Scientist: The target is a polymerase beta nucleotidyltransferase domain-containing protein from Brachyspira hampsonii: MPFIQKQIILKKLEKEGANKITIFGSFVKKEKSVFNDKSDIDILVNFKETKSMFEIMRIKNELEQMLSRKVDLVPENSIKDYMIESIEENKEVLL

The starting binder is a nanobody: DVQLQASGGGSVQAGGSLRLSCVASQNISSFIVMGWYRQVPGSQRERVALIAGDSASYAGSVEGRFTISRDNAKNSIYLQMNNLKPEDSAVYYCRAFDNGFYWGQGTQVTVSS

Co-folded model of the target and the binder:
Amino acid sequence: MPFIQKQIILKKLEKEGANKITIFGSFVKKEKSVFNDKSDIDILVNFKETKSMFEIMRIKNELEQMLSRKVDLVPENSIKDYMIESIEENKEVLL
Amino acid sequence: DVQLQASGGGSVQAGGSLRLSCVASQNISSFIVMGWYRQVPGSQRERVALIAGDSASYAGSVEGRFTISRDNAKNSIYLQMNNLKPEDSAVYYCRAFDNGFYWGQGTQVTVSS
């Protein structure tokens, strides 16, 4: 994953009160090809204080503007069973 | 609120250089990302360069010719533009992102062959 995208995600989510941030899924593998495609970015996050669905949507939309691509922002309390394998196979811990 | 003031545009011949400056009204270390965009008439604004922390990213058409930099002490970012081409002619805007986003006024760059 290119360093500037890592910095944007880290800075934005820390400012929103995140204390754990992990990138997962296919975007982690596509570090070298990020310039040629607009692959979605999957983010696992934990916030110090629980966020409403409205707040999660706002943060997601702001990240999408900054990163110029679709973002799937998943709070840890929203992890589904089908995500666990993707997280285990391809992850990069940012915070 | 946040004001961004861009300057340094002008007219140069192809192959020449210009340096754009963008001064912010608040401490630029508080912004998540800053950058430069450009627009030709009839087109949407396009990203030219971004800077976040110590990391920079460039559009493919300018990589190797343009350099974005930051000076926190002067509350400024810069765009050093070398080996300018006629297709670089545009109005250049600086932009900053915090919990909102802000645009500066444009500065015209004209590159003649």
């Amino acid at each position: 994953m290119p360093f500037i995208q890592k910095q944007i995600i880290l800075k934005k989510l820390e400012k929103e009160g995140a204390n754990k941030i992990t990138i997962f899924g296919s975007f982690v593998k596509k570090e070298k090809s990020v310039f040629n495609d607009k692959s979605d970015i999957d983010i696992l996050v934990n916030f110090k204080e629980t966020k409403s669905m409205f707040e999660i949507m706002r943060i997601k939309n702001e990240l999408e503007q900054m990163l110029s691509r679709k973002v799937d922002l998943v709070p840890e309390n929203s992890i589904k069973d089908y995500m666990i394998e993707s997280i285990e196979e391809n992850k990069e811990v940012l915070l | 609120d946040v004001q961004l003031q861009a300057s340094g545009g002008g007219s140069v011949q192809a192959g020449g250089s210009l340096r754009l400056s963008c001064v912010a009204s608040q401490n630029i270390s508080s912004f998540i990302v800053m950058g430069w965009y450009r627009q030709v008439p009839g087109s949407q604004r396009e990203r030219v360069a971004l800077i976040a922390g110590d990391s920079a990213s460039y559009a493919g058409s300018v990589e190797g010719r343009f350099t974005i930099s930051r000076d926190n002490a002067k509350n400024s970012i810069y765009l050093q533009m070398n080996n300018l081409k006629p297709e670089d002619s545009a109005v250049y805007y600086c932009r900053a992102f915090d919990n909102g986003f802000y645009w500066g006024q444009g500065t015209q760059v004209t590159v003649s062959s």

Where do they meet?

Colleague: All structures and binding effects here are predictions, not measurements, and may be mistaken. Numbering is sequential along each chain, with no antibody scheme. The site is a largely hydrophobic helical surface bordered by lysines and loops. In the binder's CDR1, I32 rests against target I8, K11, K12 and M66, and V33 against I8. In CDR2, A52, S55 and S57 gather around target I4. In CDR3, F97 meets target M66, F101 meets Q65, and D98 pairs with K15.

Scientist: With that as the incumbent, our best design so far, what do S30W and D98H do?

Colleague: They are expected to reduce affinity. Binder S30 originally grazes target K15, while D98 forms a salt bridge with it. The variant has no reliable pose, so losing that charge pair and adding a bulky ring nearby are only possible causes.

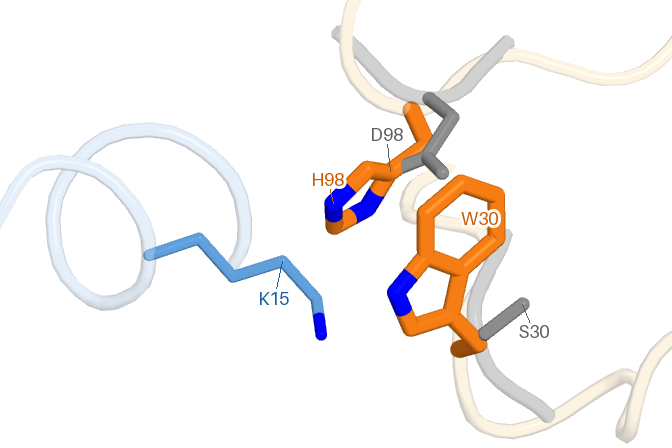
S30W and D98H are shown beside target K15, with old side chains gray, new ones orange and target residues blue. In every panel, a dashed line is a polar contact in that particular model; the text goes by what most predictions agree on, which may be fewer bonds.

Scientist: How about A52I with F97M?

Colleague: Predicted binding is reduced, and no dependable placement emerges. Branched isoleucine may crowd target I4 where alanine fits, or flexible methionine may cover target M66 less well than the ring.

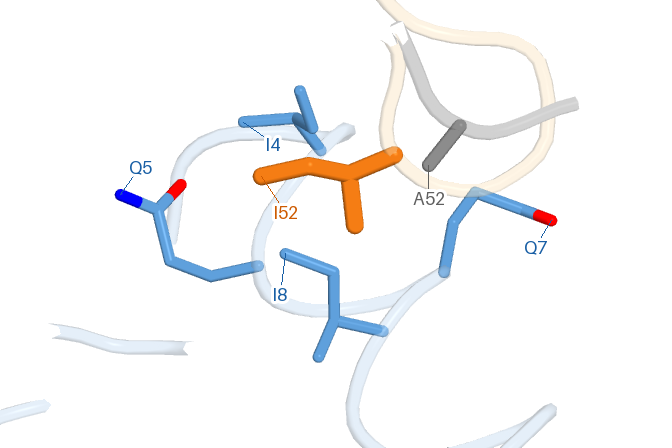
A52I is overlaid on the earlier design's pose, near target I4, Q5, Q7 and I8.

Scientist: And S57A alone?

Colleague: It scores above the incumbent and replaces it. Alanine keeps serine's contact with target I4 and adds F35, suggesting that a methyl suits these nonpolar neighbors better than a hydroxyl. Binder V33 also gains target M66, while I32 leaves target K11.

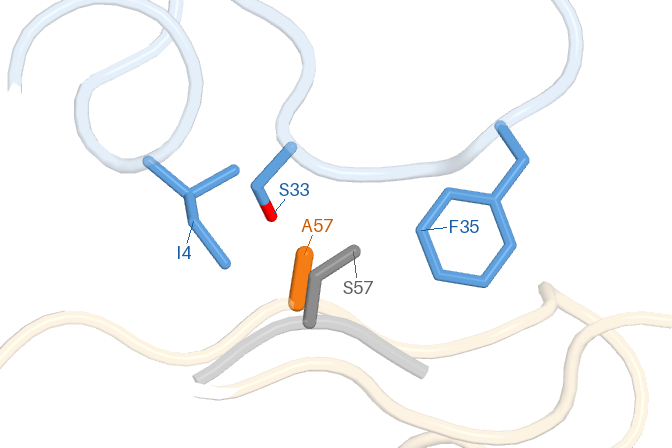
S57A is shown with target I4, S33 and F35.

Scientist: What comes of S55T and F97L?

Colleague: Predicted binding is essentially unchanged, so the incumbent stays. Threonine keeps target I4 and trades F3 for Q7, while leucine preserves the hydrophobic contact with target M66. Binder R47 gains a hydrogen bond to the target's F35 backbone but nears the like-charged K38, so the effects may cancel.

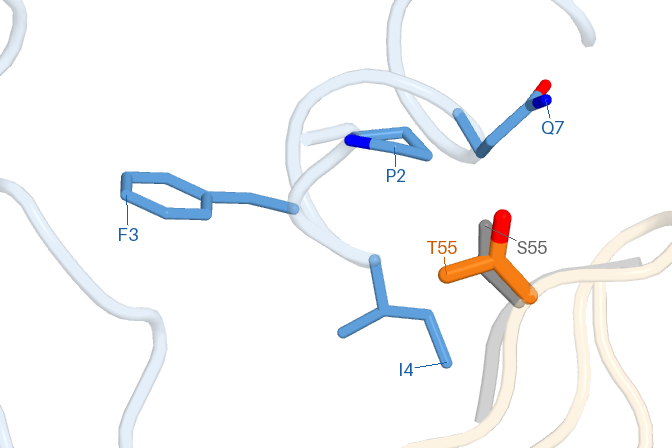
S55T appears beside target P2, F3, I4 and Q7.

Scientist: What about I32K with L50G in CDR2?

Colleague: That pair scores far below the incumbent, with no trustworthy pose. Binder I32 normally covers target I8, K12 and M66, and L50 covers target F35. Putting a positive charge by the lysines and deleting a hydrophobic side chain could both be costly.

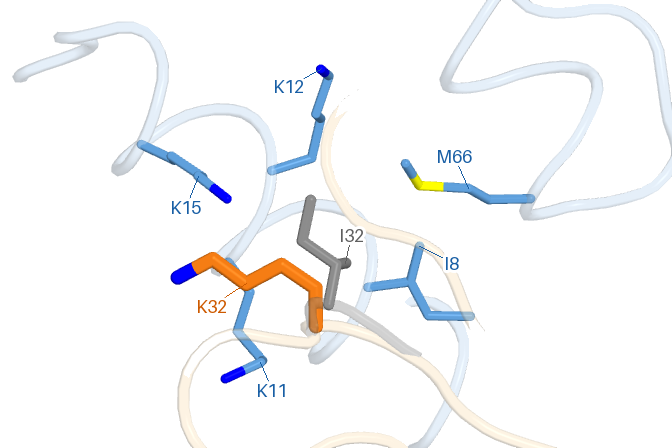
I32K is laid onto the earlier design's pose among target I8, K11, K12, K15 and M66.

Scientist: Take A52S and Y58W, both in CDR2.

Colleague: They are expected to enhance affinity, and both are kept. Tyrosine only skims the target loop, whereas tryptophan lies against its S33 and V34, with backbone-to-backbone hydrogen bonds to S33 and F35. Serine keeps target I4 and adds Q7. Elsewhere, binder R47 forms a salt bridge with target D37, and hydrogen bonds link the binder's F31 backbone to target K11 and its S55 to the target's P2 backbone. The larger ring may seat CDR2 better, though neither edit is isolated.

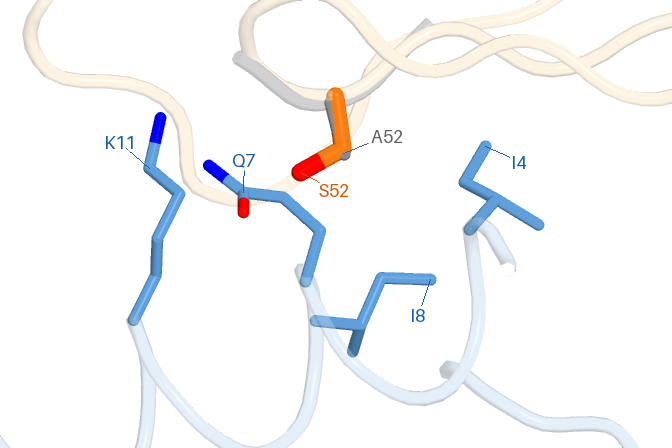
A52S is shown near target I4, Q7, I8 and K11.

Scientist: What happens with S55D and, in CDR3, R95H?

Colleague: Predicted binding is sharply reduced. Aspartate touches target F3 but gives up serine's P2 bond and I4 contact, perhaps because charge fits that nonpolar spot poorly. Histidine loses arginine's faint contact with target Q65, and the salt bridge to target D37 disappears.

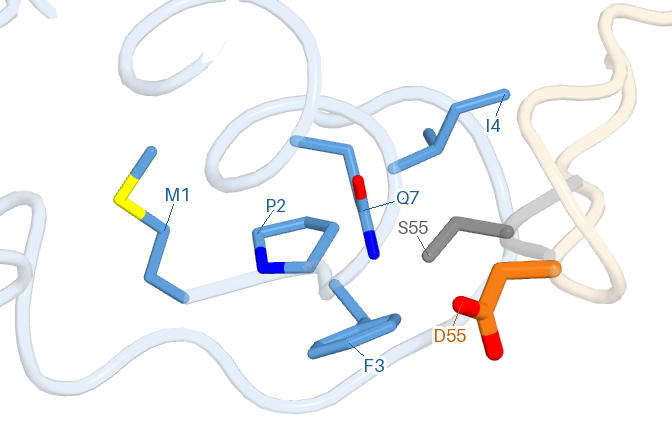
S55D is drawn with target M1, P2, F3, I4 and Q7.

Scientist: And S55T paired with A57K?

Colleague: A large reduction in affinity is expected, and the binder cannot be placed reliably. Lysine may be too long and charged for alanine's place by target I4 and F35. Threonine is tolerated in the earlier pairing, but binder S55 now bonds to target P2, so either edit could matter.

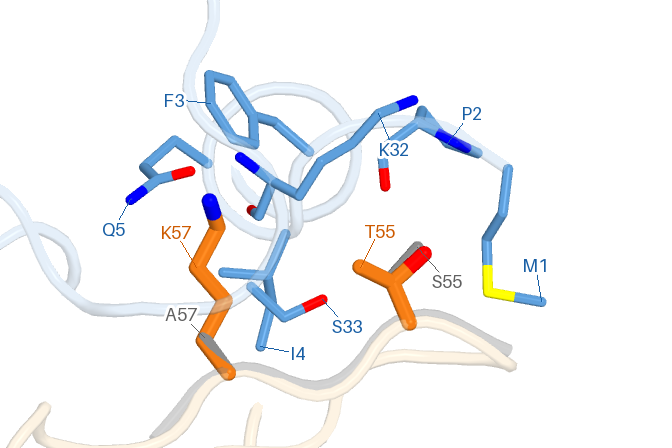
A57K and S55T are overlaid on the earlier design's pose, near target P2, I4, K32 and S33.

Scientist: How do L50F and F101L fare?

Colleague: They score far below the incumbent. The new phenylalanine reaches target I4 and I8 as well as F35, while the new leucine keeps target Q65 but loses M66. Bonds to target K11 and D37 also go, so the extra packing may come at the price of a shifted fit.

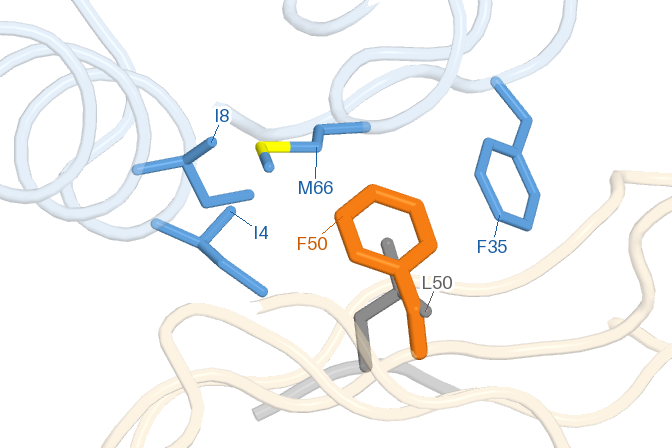
L50F is shown among target I4, I8, F35 and M66.

Scientist: What does A57L do by itself?

Colleague: It is expected to reduce affinity greatly. Leucine still meets target I4 and F35 and adds S33, but binder W58 loses its backbone bond to that serine, and R47 its salt bridge. Hydrophobicity apparently isn't enough here, since added bulk seems to displace the neighbors.

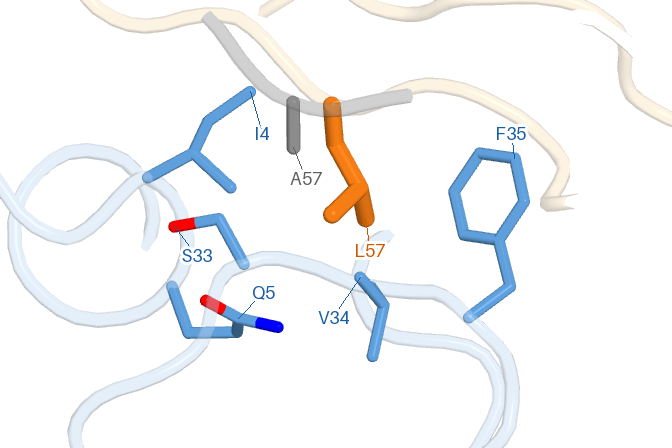
A57L appears with target I4, Q5, S33, V34 and F35.

Scientist: Suppose the edits are S55W and F97L.

Colleague: Predicted binding is reduced. Tryptophan lies against target I4 and Q7 without serine's hydrogen bond to P2. Leucine retains target M66 but not E62, which phenylalanine reaches in the incumbent. Either loss could contribute.

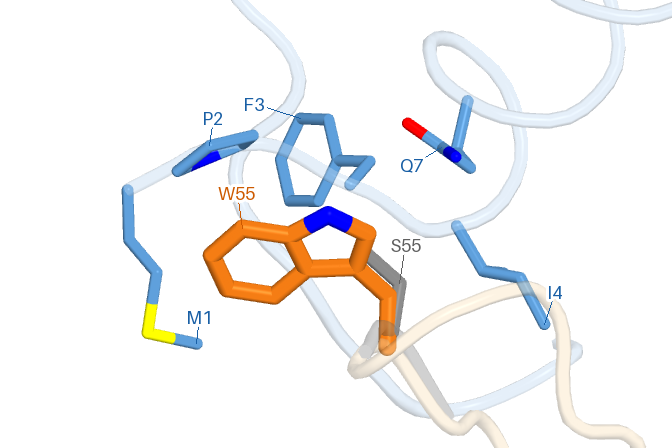
S55W is shown beside target M1, P2, F3, I4 and Q7.

Scientist: And A57Q with F97N?

Colleague: This trial scores below the incumbent. Glutamine adds hydrogen bonds to target Q5 and S33, yet binder W58 loses its hold on S33 and the bridge to target D37 breaks, much as with A57L. Asparagine loses target E62 and offers M66 a polar partner, probably a poorer match.

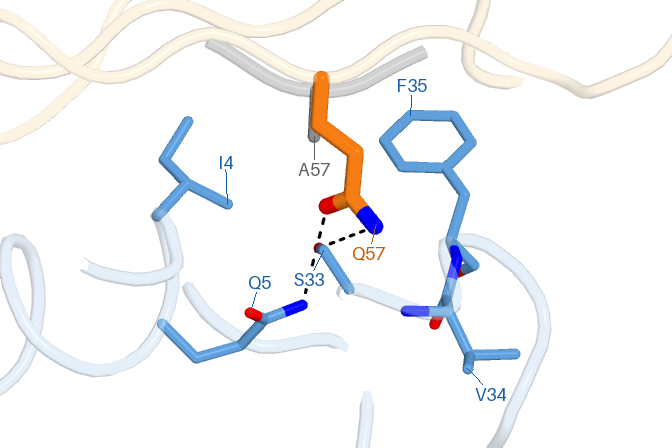
A57Q is drawn near target I4, Q5, S33, V34 and F35.

Scientist: What about S52G and F101I?

Colleague: Predicted binding is greatly reduced, leaving no convincing pose. Glycine removes the side chain facing target I4 and Q7 and may loosen CDR2. Isoleucine may substitute poorly for the flat ring against target Q65 and M66.

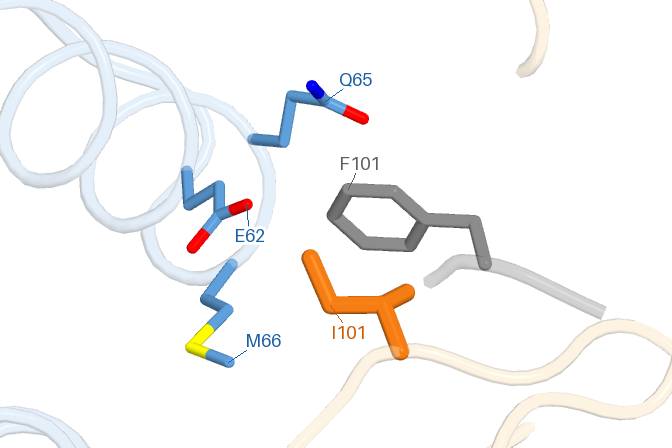
F101I is shown with target E62, Q65 and M66.

Scientist: How about A56L in CDR2 and N99L in CDR3?

Colleague: They are expected to reduce affinity. Binder position 56 still only brushes target I4 and S33, and position 99 exchanges marginal contacts with target K15 and E62 for E16. Neither leucine seems to bury much, while binder V33 loses target M66.

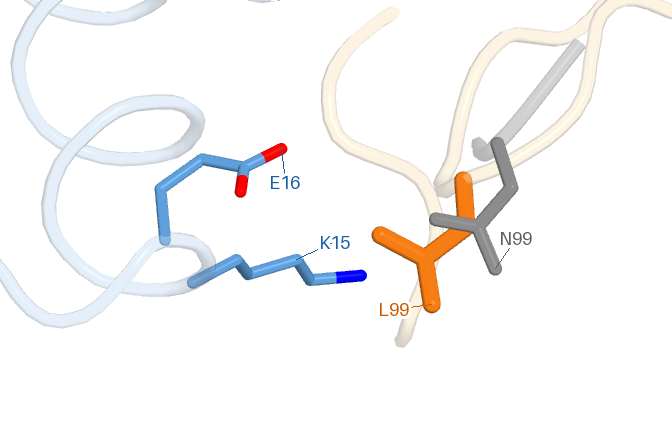
N99L appears near target K15 and E16.

Scientist: What follows from S29D and S30D in CDR1?

Colleague: Predicted binding is improved, making this the incumbent. Like the serines, the aspartates only graze target K11 and K15, so contacts don't explain it. Longer-range attraction to those lysines is plausible.

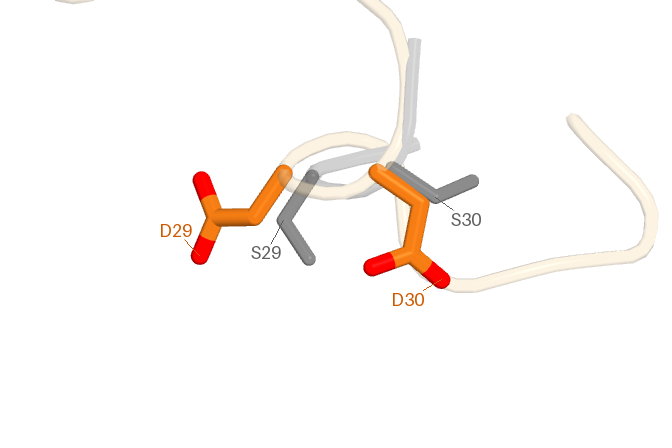
S29D and S30D are shown, with no target residue close enough to draw.

Scientist: And W58Y with F101Y?

Colleague: The pair scores below the incumbent. Tyrosine at binder position 58 merely brushes target F35, losing tryptophan's packing and backbone bonds along that loop. At 101 it keeps target Q65 but loses M66. Both losses may count.

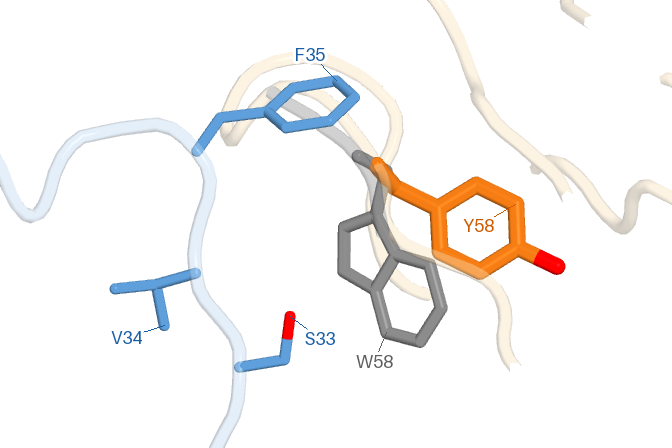
W58Y is drawn beside target S33, V34 and F35.

Scientist: What of I51V in CDR2 with F97R?

Colleague: They are expected to reduce affinity substantially. Valine, like isoleucine, hardly reaches target I4. Arginine stays against target M66 and hydrogen-bonds to Q65, but binder F101 loses that glutamine. A long, charged side chain may disturb this hydrophobic cluster.

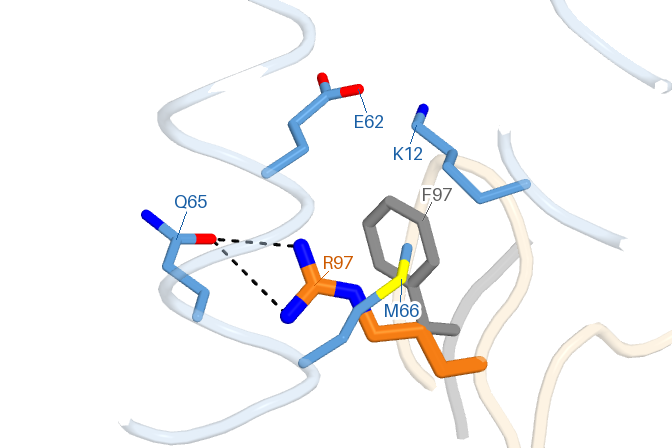
F97R is shown among target K12, E62, Q65 and M66.

Scientist: Consider G53H in CDR2 with R95E.

Colleague: Predicted binding is strongly reduced. Glycine scarcely meets target Q7 and K11; histidine bonds to K11, but the binder's F31 backbone loses that partner, and S52 and S55 lose their links to target Q7 and P2. Crowding is possible, though glutamate also reverses a charge and loses the light contact with target Q65.

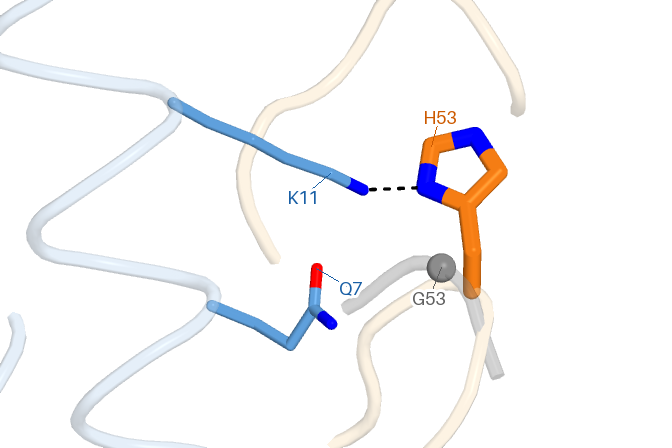
G53H appears with target Q7 and K11.

Scientist: What do A56T and D98L give?

Colleague: They are expected to enhance affinity and are carried forward. Threonine, like alanine, just skims target I4 and S33. Binder D98 by now only grazes target K15, so there is no salt bridge to lose, and L98 hydrogen-bonds to that lysine through its backbone. A better loop position may be responsible, but the edits' contributions can't be separated.

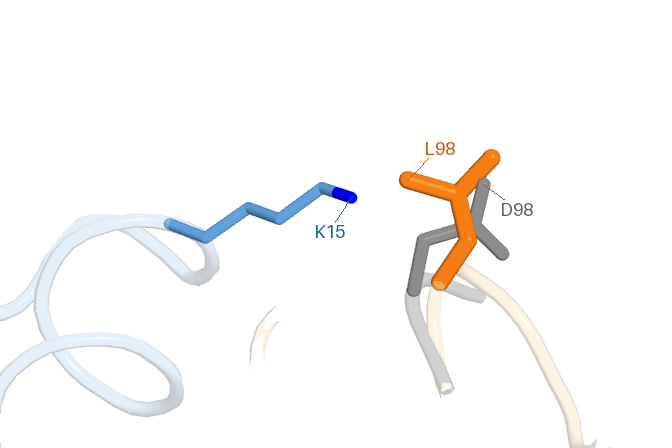
D98L is shown beside target K15.

Scientist: Which design is best overall?

Colleague: This incumbent, carrying S29D, S30D, A52S, A56T, S57A, Y58W and D98L. It scores far above the start, with a confidently predicted interface. Its sequence is: DVQLQASGGGSVQAGGSLRLSCVASQNIDDFIVMGWYRQVPGSQRERVALISGDSTAWAGSVEGRFTISRDNAKNSIYLQMNNLKPEDSAVYYCRAFLNGFYWGQGTQVTVSS

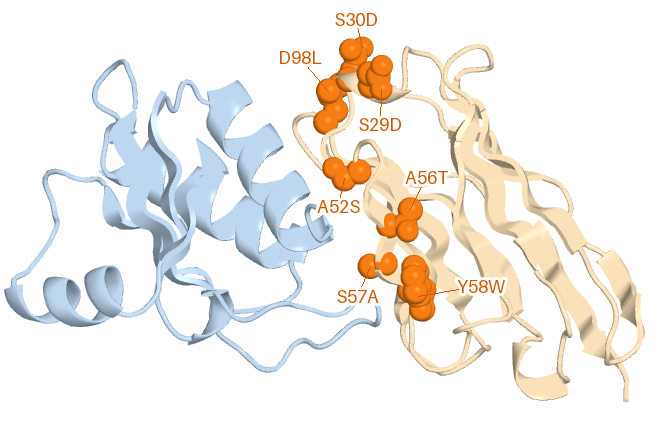
The final complex shows the target in pale blue and the binder in pale orange, with side chains that differ from the start as orange spheres.

Scientist: So what does this target want from a binder?

Colleague: The predictions favor a hydrophobic center: binder I32 and V33 over target I8 and M66, L50 on target F35, and phenylalanines at 97 and 101 around target M66. In CDR2, they favor small residues near target I4, with serines at 52 and 55 and, best supported by single edits, alanine at 57. Beside it, W58 pairs its backbone with the target's S33 to F35 loop, while framework R47 bridges to target D37. At the rim, paired edits support aspartates at binder 29 and 30, near the target lysines, and T56 together with L98.

They disfavor bulk at binder 57 and, less certainly because the edits come in pairs, charge at 32, 55 or 97 and replacement of F101. Above all, they argue against adding a contact at the expense of the surrounding bonds and packing.